Interviewer: What is the target, and where does the binder sit?

Designer: It is thioredoxin from Sulfolobales, a small redox protein. A nanobody is modelled against a site made of loops and neighbouring helices. Every structure and outcome here comes from computational prediction, not measurement.

Interviewer: The target sequence is: MSEIESLIREVAERLQQKAEEYGKKKEDATLVLTEENFDEVIRNNKLVLVDCWAEWCAPCHLYEPIYKKVAEKYKGKAVFGRLNVDENQKIADKYSVLNIPTTLIFVNGQLVDSLVGAVDEDTLESTINKYLE

The starting nanobody is: EVQLVESGGGLVQPGGSLRLSCAASGFTDDDYDMGWFRQAPGQEREFVAWIDYLDGITYYSDSAKGRFTISRDNAKNTVYLQMNSLKPEDTGVYFCAKKRATRNYRRSPPSWGQGTQVTVSS

Folding the sequences together gives this model.
């Protein structure tokens, strides 16, 4: 009896955690990119932006709400990823990310542009619009 | 090497104030950006406040704006965080960070202090 009750509780906790993760992903217009999913996301989506950031980067923290606001506006038109460069150094090296924040722009799996620094909303949008049909 | 030593933490009641200090010892360089981060138990370290060396521009998290003030004394190589109207959610270990003022993040990685505990409870 108590072992069955413990198993039921464990399963319920797993389901609750999955539901919370699913809800978070649905509400957040940005996707966490890592070495595990980066290539798949870039390859399978026509237009992908990548916000390269790090924990200690103060301008990155101020850029984040601007990036997320634009991500919400362009939901369905582009994929907006976020890449922690301290945790994903191979990707940062591959694309020569030396300054943060940097927004990388991929079209059909190829890096076509980058925005260095905490750019404003107008700059980010005008750059995205260059690569939309 | 430059070492960062935080001080000024402690136990305080809600609504109280604390002033944190972070002194750089050893070799000093006027080209450093400096700031504060904090970490509550079971949470990731989060940004609190930052001050750019070159232009003196300050940055604050949403939770810090209006309550906390970062300032710097270049003669003492010290950065301060004045924390007013403290709340229980401000409880955590406060870390000082220092980074050479350069755009290339890999040429000058940040240095971190060991942290000072701030506890806000009745």
């Amino acid at each position: 009896m108590s072992e069955i009750e413990s198993l039921i509780r464990e399963v319920a906790e797993r389901l609750q955690q999955k539901a919370e993760e699913y809800g978070k992903k649905k509400e957040d217009a940005t996707l966490v990119l890592t070495e595990e999913n980066f290539d798949e996301v870039i390859r399978n989506n026509k237009l992908v932006l990548v916000d390269c950031w790090a924990e200690w980067c103060a301008p990155c923290h101020l850029y984040e709400p601007i990036y997320k606001k634009v991500a919400e506006k362009y939901k369905g038109k582009a994929v907006f990823g976020r890449l922690n460069v301290d945790e994903n150094q191979k990707i940062a090296d591959k694309y020569s990310v030396l300054n943060i924040p940097t927004t990388l722009i991929f079209v059909n799996g190829q890096l076509v542009d980058s925005l260095v620094g905490a750019v404003d909303e107008d700059t980010l949008e005008s750059t995205i619009n260059k690569y939309l049909e | 090497e430059v070492q960062l030593v935080e001080s000024g933490g402690g136990l305080v009641q809600p609504g109280g104030s604390l002033r944190l200090s972070c002194a750089a010892s050893g070799f000093t360089d006027d080209d450093y950006d400096m700031g504060w981060f904090r970490q509550a138990p079971g949470q990731e370290r989060e940004f609190v406040a930052w001050i750019d060396y070159l232009d003196g521009i300050t940055y604050y998290s949403d939770s810090a704006k209006g309550r906390f003030t970062i300032s710097r004394d270049n003669a003492k190589n010290t950065v301060y965080l004045q924390m007013n109207s403290l709340k229980p959610e401000d409880t955590g270990v406060y870390f000082c960070a220092k980074k050479r003022a350069t755009r290339n993040y890999r040429r000058s990685p940040p240095s971190w202090g060991q942290g000072t505990q701030v506890t806000v409870s009745s």

Numbering runs sequentially along each chain, without an antibody scheme. What touches what?

Designer: Binder Phe37, Lys99, Tyr105, Pro110 and Trp112 surround target Trp56. Binder Phe47, Trp50 and Tyr59 cover target Ala58, His61 and Leu62. Binder Arg45 and Arg106 form salt bridges with target Glu55 and Asp93, respectively.

Interviewer: Each candidate is built from, and compared with, the best design so far, the incumbent. How does Asp52Glu + Thr58Ile + Asn104Gly + Tyr105Met fare?

Designer: It is predicted to boost binding and becomes the incumbent. In CDR3, Tyr105 lies against target Trp56, Val85, Leu98 and Ile100. Methionine instead meets Trp56, Pro59 and Ile100, and its backbone hydrogen bond moves from target Leu98 to Ile100. Binder Gly104 only grazes the target, and the two CDR2 positions make no steady contact before or after. No single replacement can take the credit.

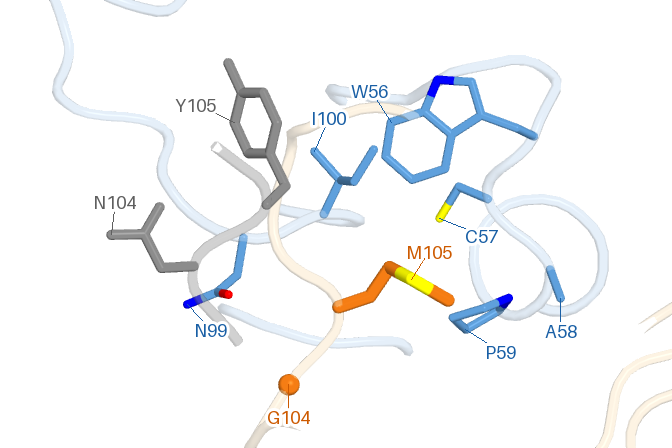
Tyr105Met and Asn104Gly near target Trp56, Pro59 and Ile100, with old side chains gray, new ones orange and target residues blue. Dashes in these pictures mark polar contacts in a single prediction; the text goes by what most predictions agree on, which may be fewer bonds.

Interviewer: What about Met105Val?

Designer: That is a poorer predicted binder, so methionine stays. Valine keeps the same partners and backbone bond and adds target Cys57, so the contacts don't explain the decline.

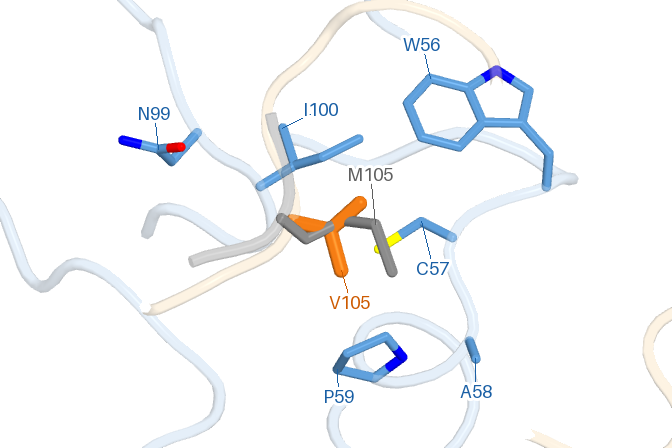
Met105Val beside target Trp56, Cys57, Pro59 and Ile100.

Interviewer: And Tyr59Phe + Arg107Tyr + Pro109Asp + Pro110Arg?

Designer: These are predicted to destabilize the complex greatly, and no reliable pose emerges. In the incumbent, both CDR3 prolines rest on target Trp56, Arg107 pairs with target Asp93, and CDR2's Tyr59 covers a helix. Putting charges against the tryptophan may be costly, though that effect isn't isolated.

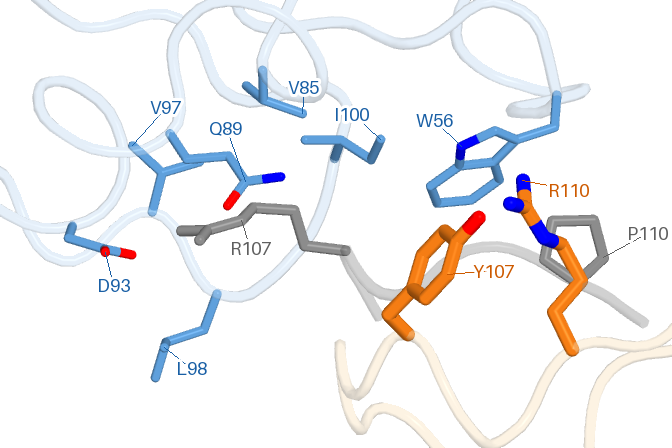
Arg107Tyr and Pro110Arg with target Trp56, Asp93 and Leu98.

Interviewer: What does Arg107Leu do alone?

Designer: It is predicted to diminish binding. Leucine finds hydrophobic company in target Val85, Val97, Leu98 and Ile100, but loses arginine's salt bridge to Asp93 and hydrogen bonds to the Val97 and Leu98 backbone. Binder Pro109 also leaves target Trp56. Nonpolar contact apparently cannot repay those losses.

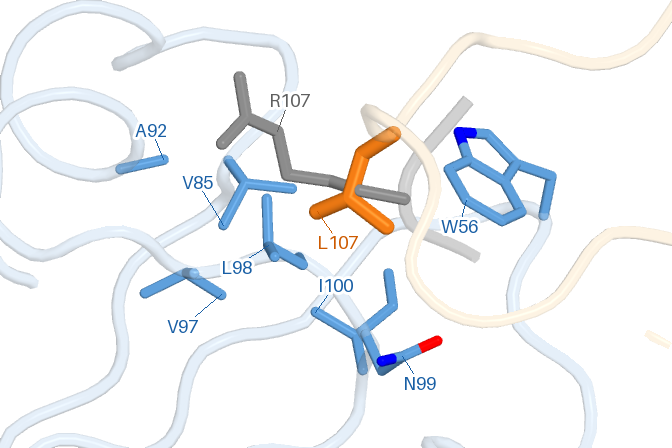
Arg107Leu among target Val85, Val97, Leu98 and Ile100.

Interviewer: How about Trp50Leu + Tyr59Met + Arg107Ile + Pro110Gly?

Designer: This candidate is expected to be a much weaker binder and cannot be placed with confidence. It gives up two CDR2 aromatics at target Ala58, the arginine's polar links and the proline ring on target Trp56. Any of these could matter.

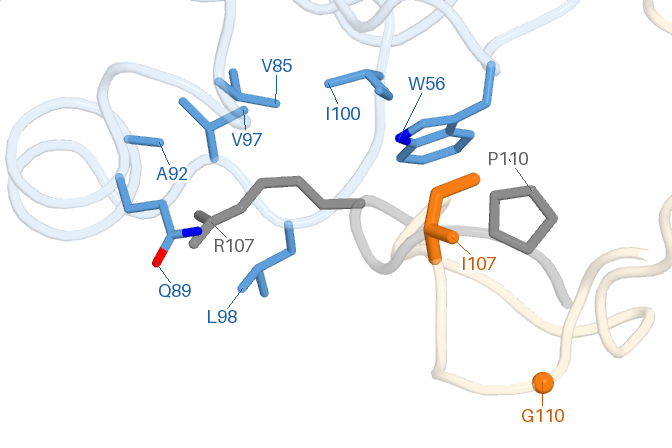
Arg107Ile and Pro110Gly with target Trp56, Val85 and Val97.

Interviewer: Take Trp50Met + Gly104Asn + Arg106Ser + Arg107Phe.

Designer: It is a far poorer predicted binder, with a shifted pose. Binder Phe107 reaches target Val85, Gln89 and Ala92 but cannot form a salt bridge with Asp93. Binder Met105 loses its hold on target Trp56, Pro59 and Ile100. New contacts, including binder Met50 on target Trp56, seem insufficient compensation.

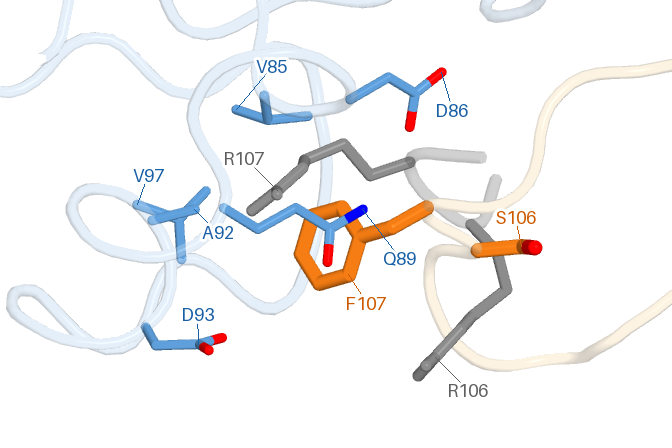
Arg107Phe and Arg106Ser near target Val85, Gln89 and Asp93.

Interviewer: What happens with Tyr59Trp + Gly104Thr + Arg107Ser + Ser108Tyr?

Designer: The combination is predicted to destabilize the complex. Binder Trp59 keeps tyrosine's partners, but Ser107 and Tyr108 have no lasting contacts. The pose moves, and although binder Arg106 takes over target Asp93, binder Met105 loses its backbone bond to target Ile100. CDR3 may be less well anchored.

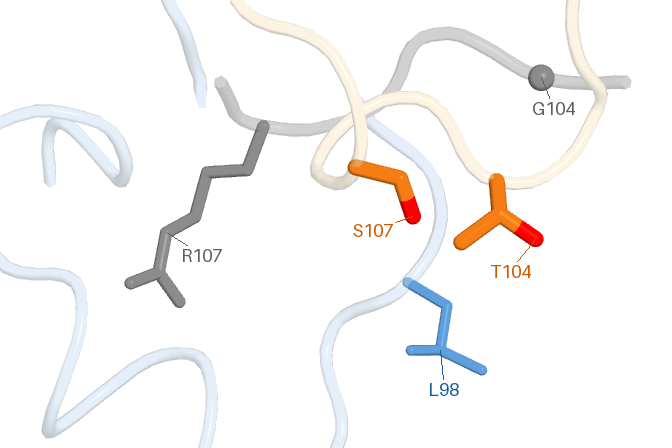
Arg107Ser and Gly104Thr with target Leu98.

Interviewer: And Ser108Pro?

Designer: It is predicted to stabilize the complex and becomes the incumbent. Serine only brushes target Trp56 and proline has no steady contact, so the effect is probably indirect, through proline restricting the CDR3 backbone.

The pose shifts. Binder Met105 largely lets go, while Gly104 takes over the backbone bond to target Ile100 and binder Arg103 gains a backbone hydrogen bond to target Asn99. Binder Arg106 now lies against target Trp56, Val85 and Ile100, bonding to Asp93 and the Val97 and Leu98 backbone. Binder Arg107 engages target Gln89 and Asp93, and framework Arg45 regains target Glu55.

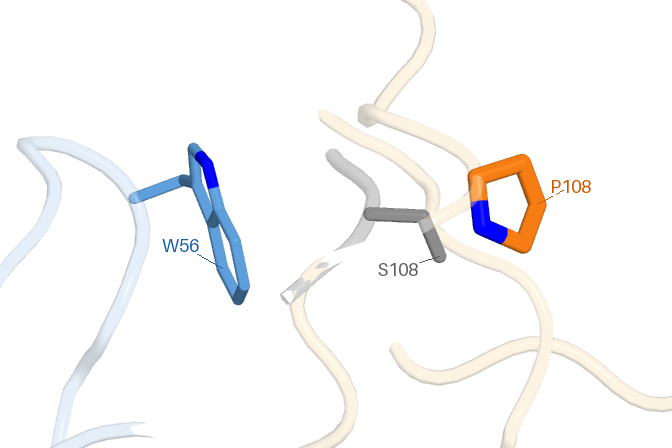
Ser108Pro with target Trp56.

Interviewer: How does Tyr59Met + Met105Leu + Arg106Met + Arg107His compare?

Designer: It is expected to be a weaker binder. Binder Met59 keeps the helix contacts, Leu105 meets target Leu98 and Asn99, and binder Met106 retains the backbone bond to target Leu98. But His107 disengages, and both salt bridges to target Asp93 vanish, a plausible cause.

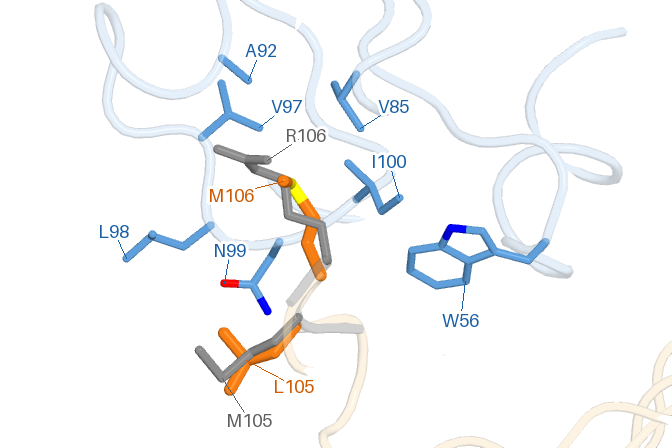
Arg106Met and Met105Leu beside target Val85, Leu98 and Asn99.

Interviewer: What of Trp50Tyr + Tyr59Ile + Gly104His + Arg106Met?

Designer: Together they are predicted to diminish binding sharply, leaving no trustworthy pose. They alter two CDR2 contacts with the target helix and two CDR3 residues bonded to the target backbone, so the blame cannot be divided.

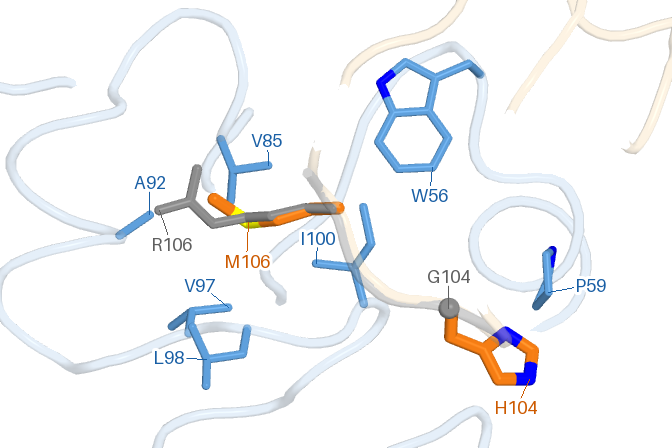
Arg106Met and Gly104His with target Trp56, Leu98 and Ile100.

Interviewer: And Gly104Thr by itself?

Designer: That gives a far poorer predicted binder. Glycine's backbone bond to target Ile100 disappears, and threonine makes no steady contact. Binder Arg103 loses its bond to target Asn99, while binder Arg106 loses its bond to target Leu98 and its contact with Ile100. This loop arrangement probably needs glycine's small size or backbone freedom.

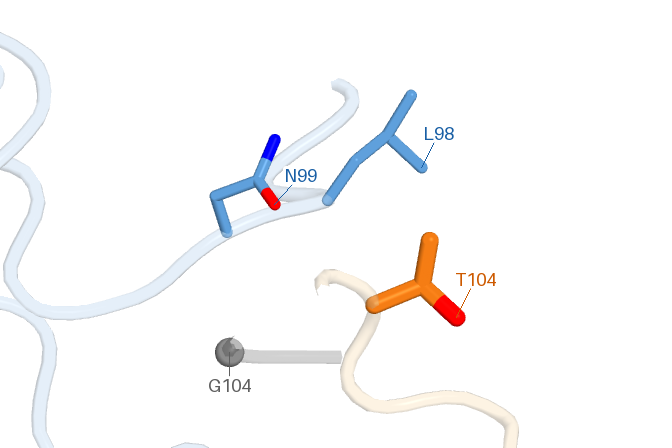
Gly104Thr near target Leu98 and Asn99.

Interviewer: Consider Trp50Met + Arg103Glu + Gly104Phe + Pro110Tyr.

Designer: A much weaker binder is expected, with no dependable placement. Losing the glycine may be enough, but the other replaced residues also touch the target, at Ala58, Asn99 and Trp56.

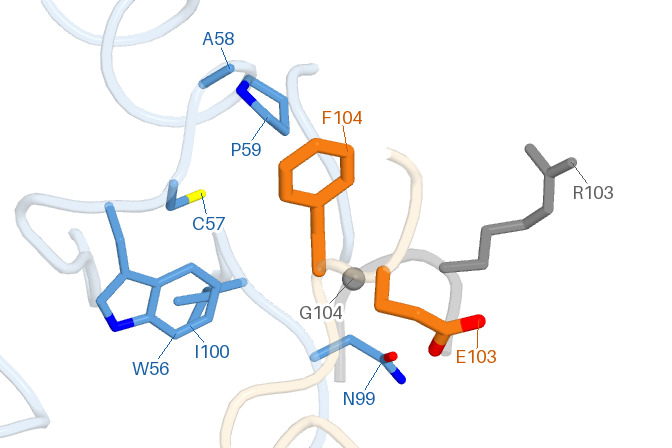
Gly104Phe and Arg103Glu with target Pro59, Asn99 and Ile100.

Interviewer: What about Tyr59Lys + Lys99Arg + Arg107Lys + Pro110Ala?

Designer: This set is predicted to destabilize the complex severely, and its pose is uncertain. Lysine brings charge where tyrosine covers nonpolar target Ala58, Pro59 and Leu62. Two partners of target Trp56 and one of Asp93 change too, so the cause stays open.

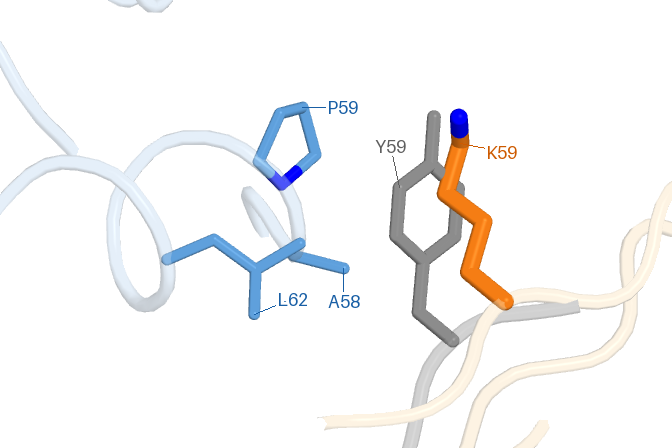
Tyr59Lys beside target Ala58, Pro59 and Leu62.

Interviewer: How does Pro110Phe do?

Designer: It is predicted to diminish binding greatly. Phenylalanine keeps target Trp56 and adds Glu55, but framework Phe37 loses target Trp56, and framework Arg45 loses its salt bridge to target Glu55. Despite gains elsewhere, the larger ring seems to displace more useful contacts.

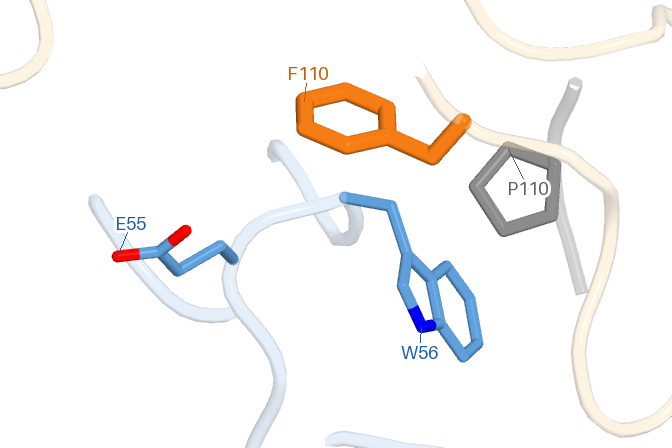
Pro110Phe against target Glu55 and Trp56.

Interviewer: And Glu52Tyr?

Designer: It is a much poorer predicted binder. This CDR2 position goes from no steady contact to resting on target Pro59, while binder Arg103 loses its bond to target Asn99, and binder Phe37 replaces Trp112 at target Glu55. Tyrosine may disturb CDR3, though these small changes hardly explain so large a drop.

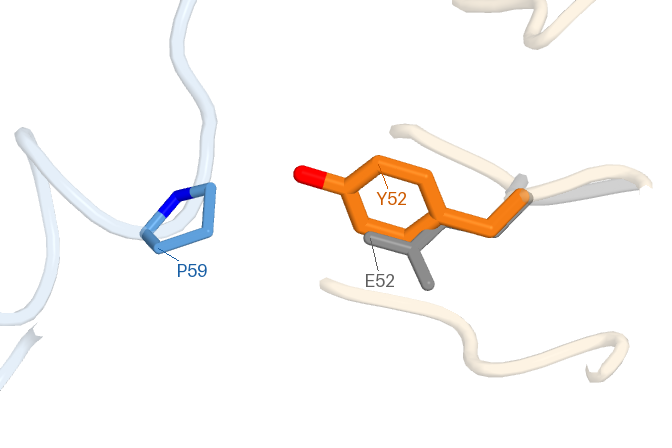
Glu52Tyr next to target Pro59.

Interviewer: Which design comes out best?

Designer: The one carrying Asp52Glu + Thr58Ile + Asn104Gly + Tyr105Met + Ser108Pro. It is expected to be a far stronger binder than the start, with moderate confidence in the modelled interface.

Its sequence is: EVQLVESGGGLVQPGGSLRLSCAASGFTDDDYDMGWFRQAPGQEREFVAWIEYLDGIIYYSDSAKGRFTISRDNAKNTVYLQMNSLKPEDTGVYFCAKKRATRGMRRPPPSWGQGTQVTVSS

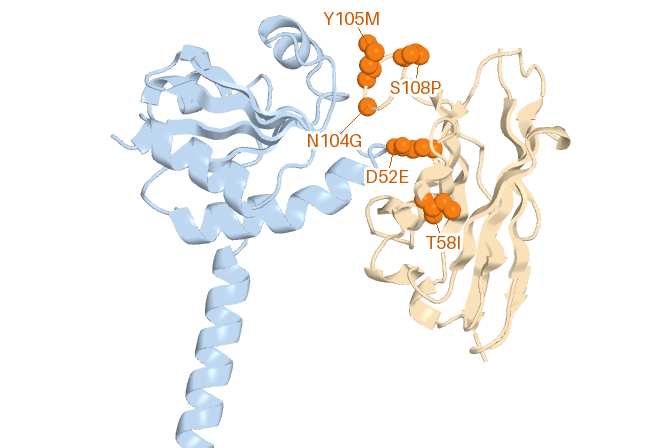
The final complex, with the target pale blue, the binder pale orange and side chains that differ from the start as orange spheres.

Interviewer: So what does this target want from a binder?

Designer: The predictions favor enclosing target Trp56 with binder Phe37, Lys99, Trp112 and a compact Pro110, while binder Arg45 pairs with target Glu55. Aromatics at binder positions 47, 50 and 59 cover the adjacent helix, though none is tested alone.

In CDR3, they favor backbone hydrogen bonds along target Leu98 to Ile100, with binder Gly104 allowing close approach and Pro108 apparently shaping the loop. Arginines at binder 106 and 107 complement target Asp93.

They disfavor adding a side chain at binder 104, trading those arginines for uncharged residues, and placing aromatic bulk at 52 or 110. An added contact can cost more than it brings when its neighbours lose theirs.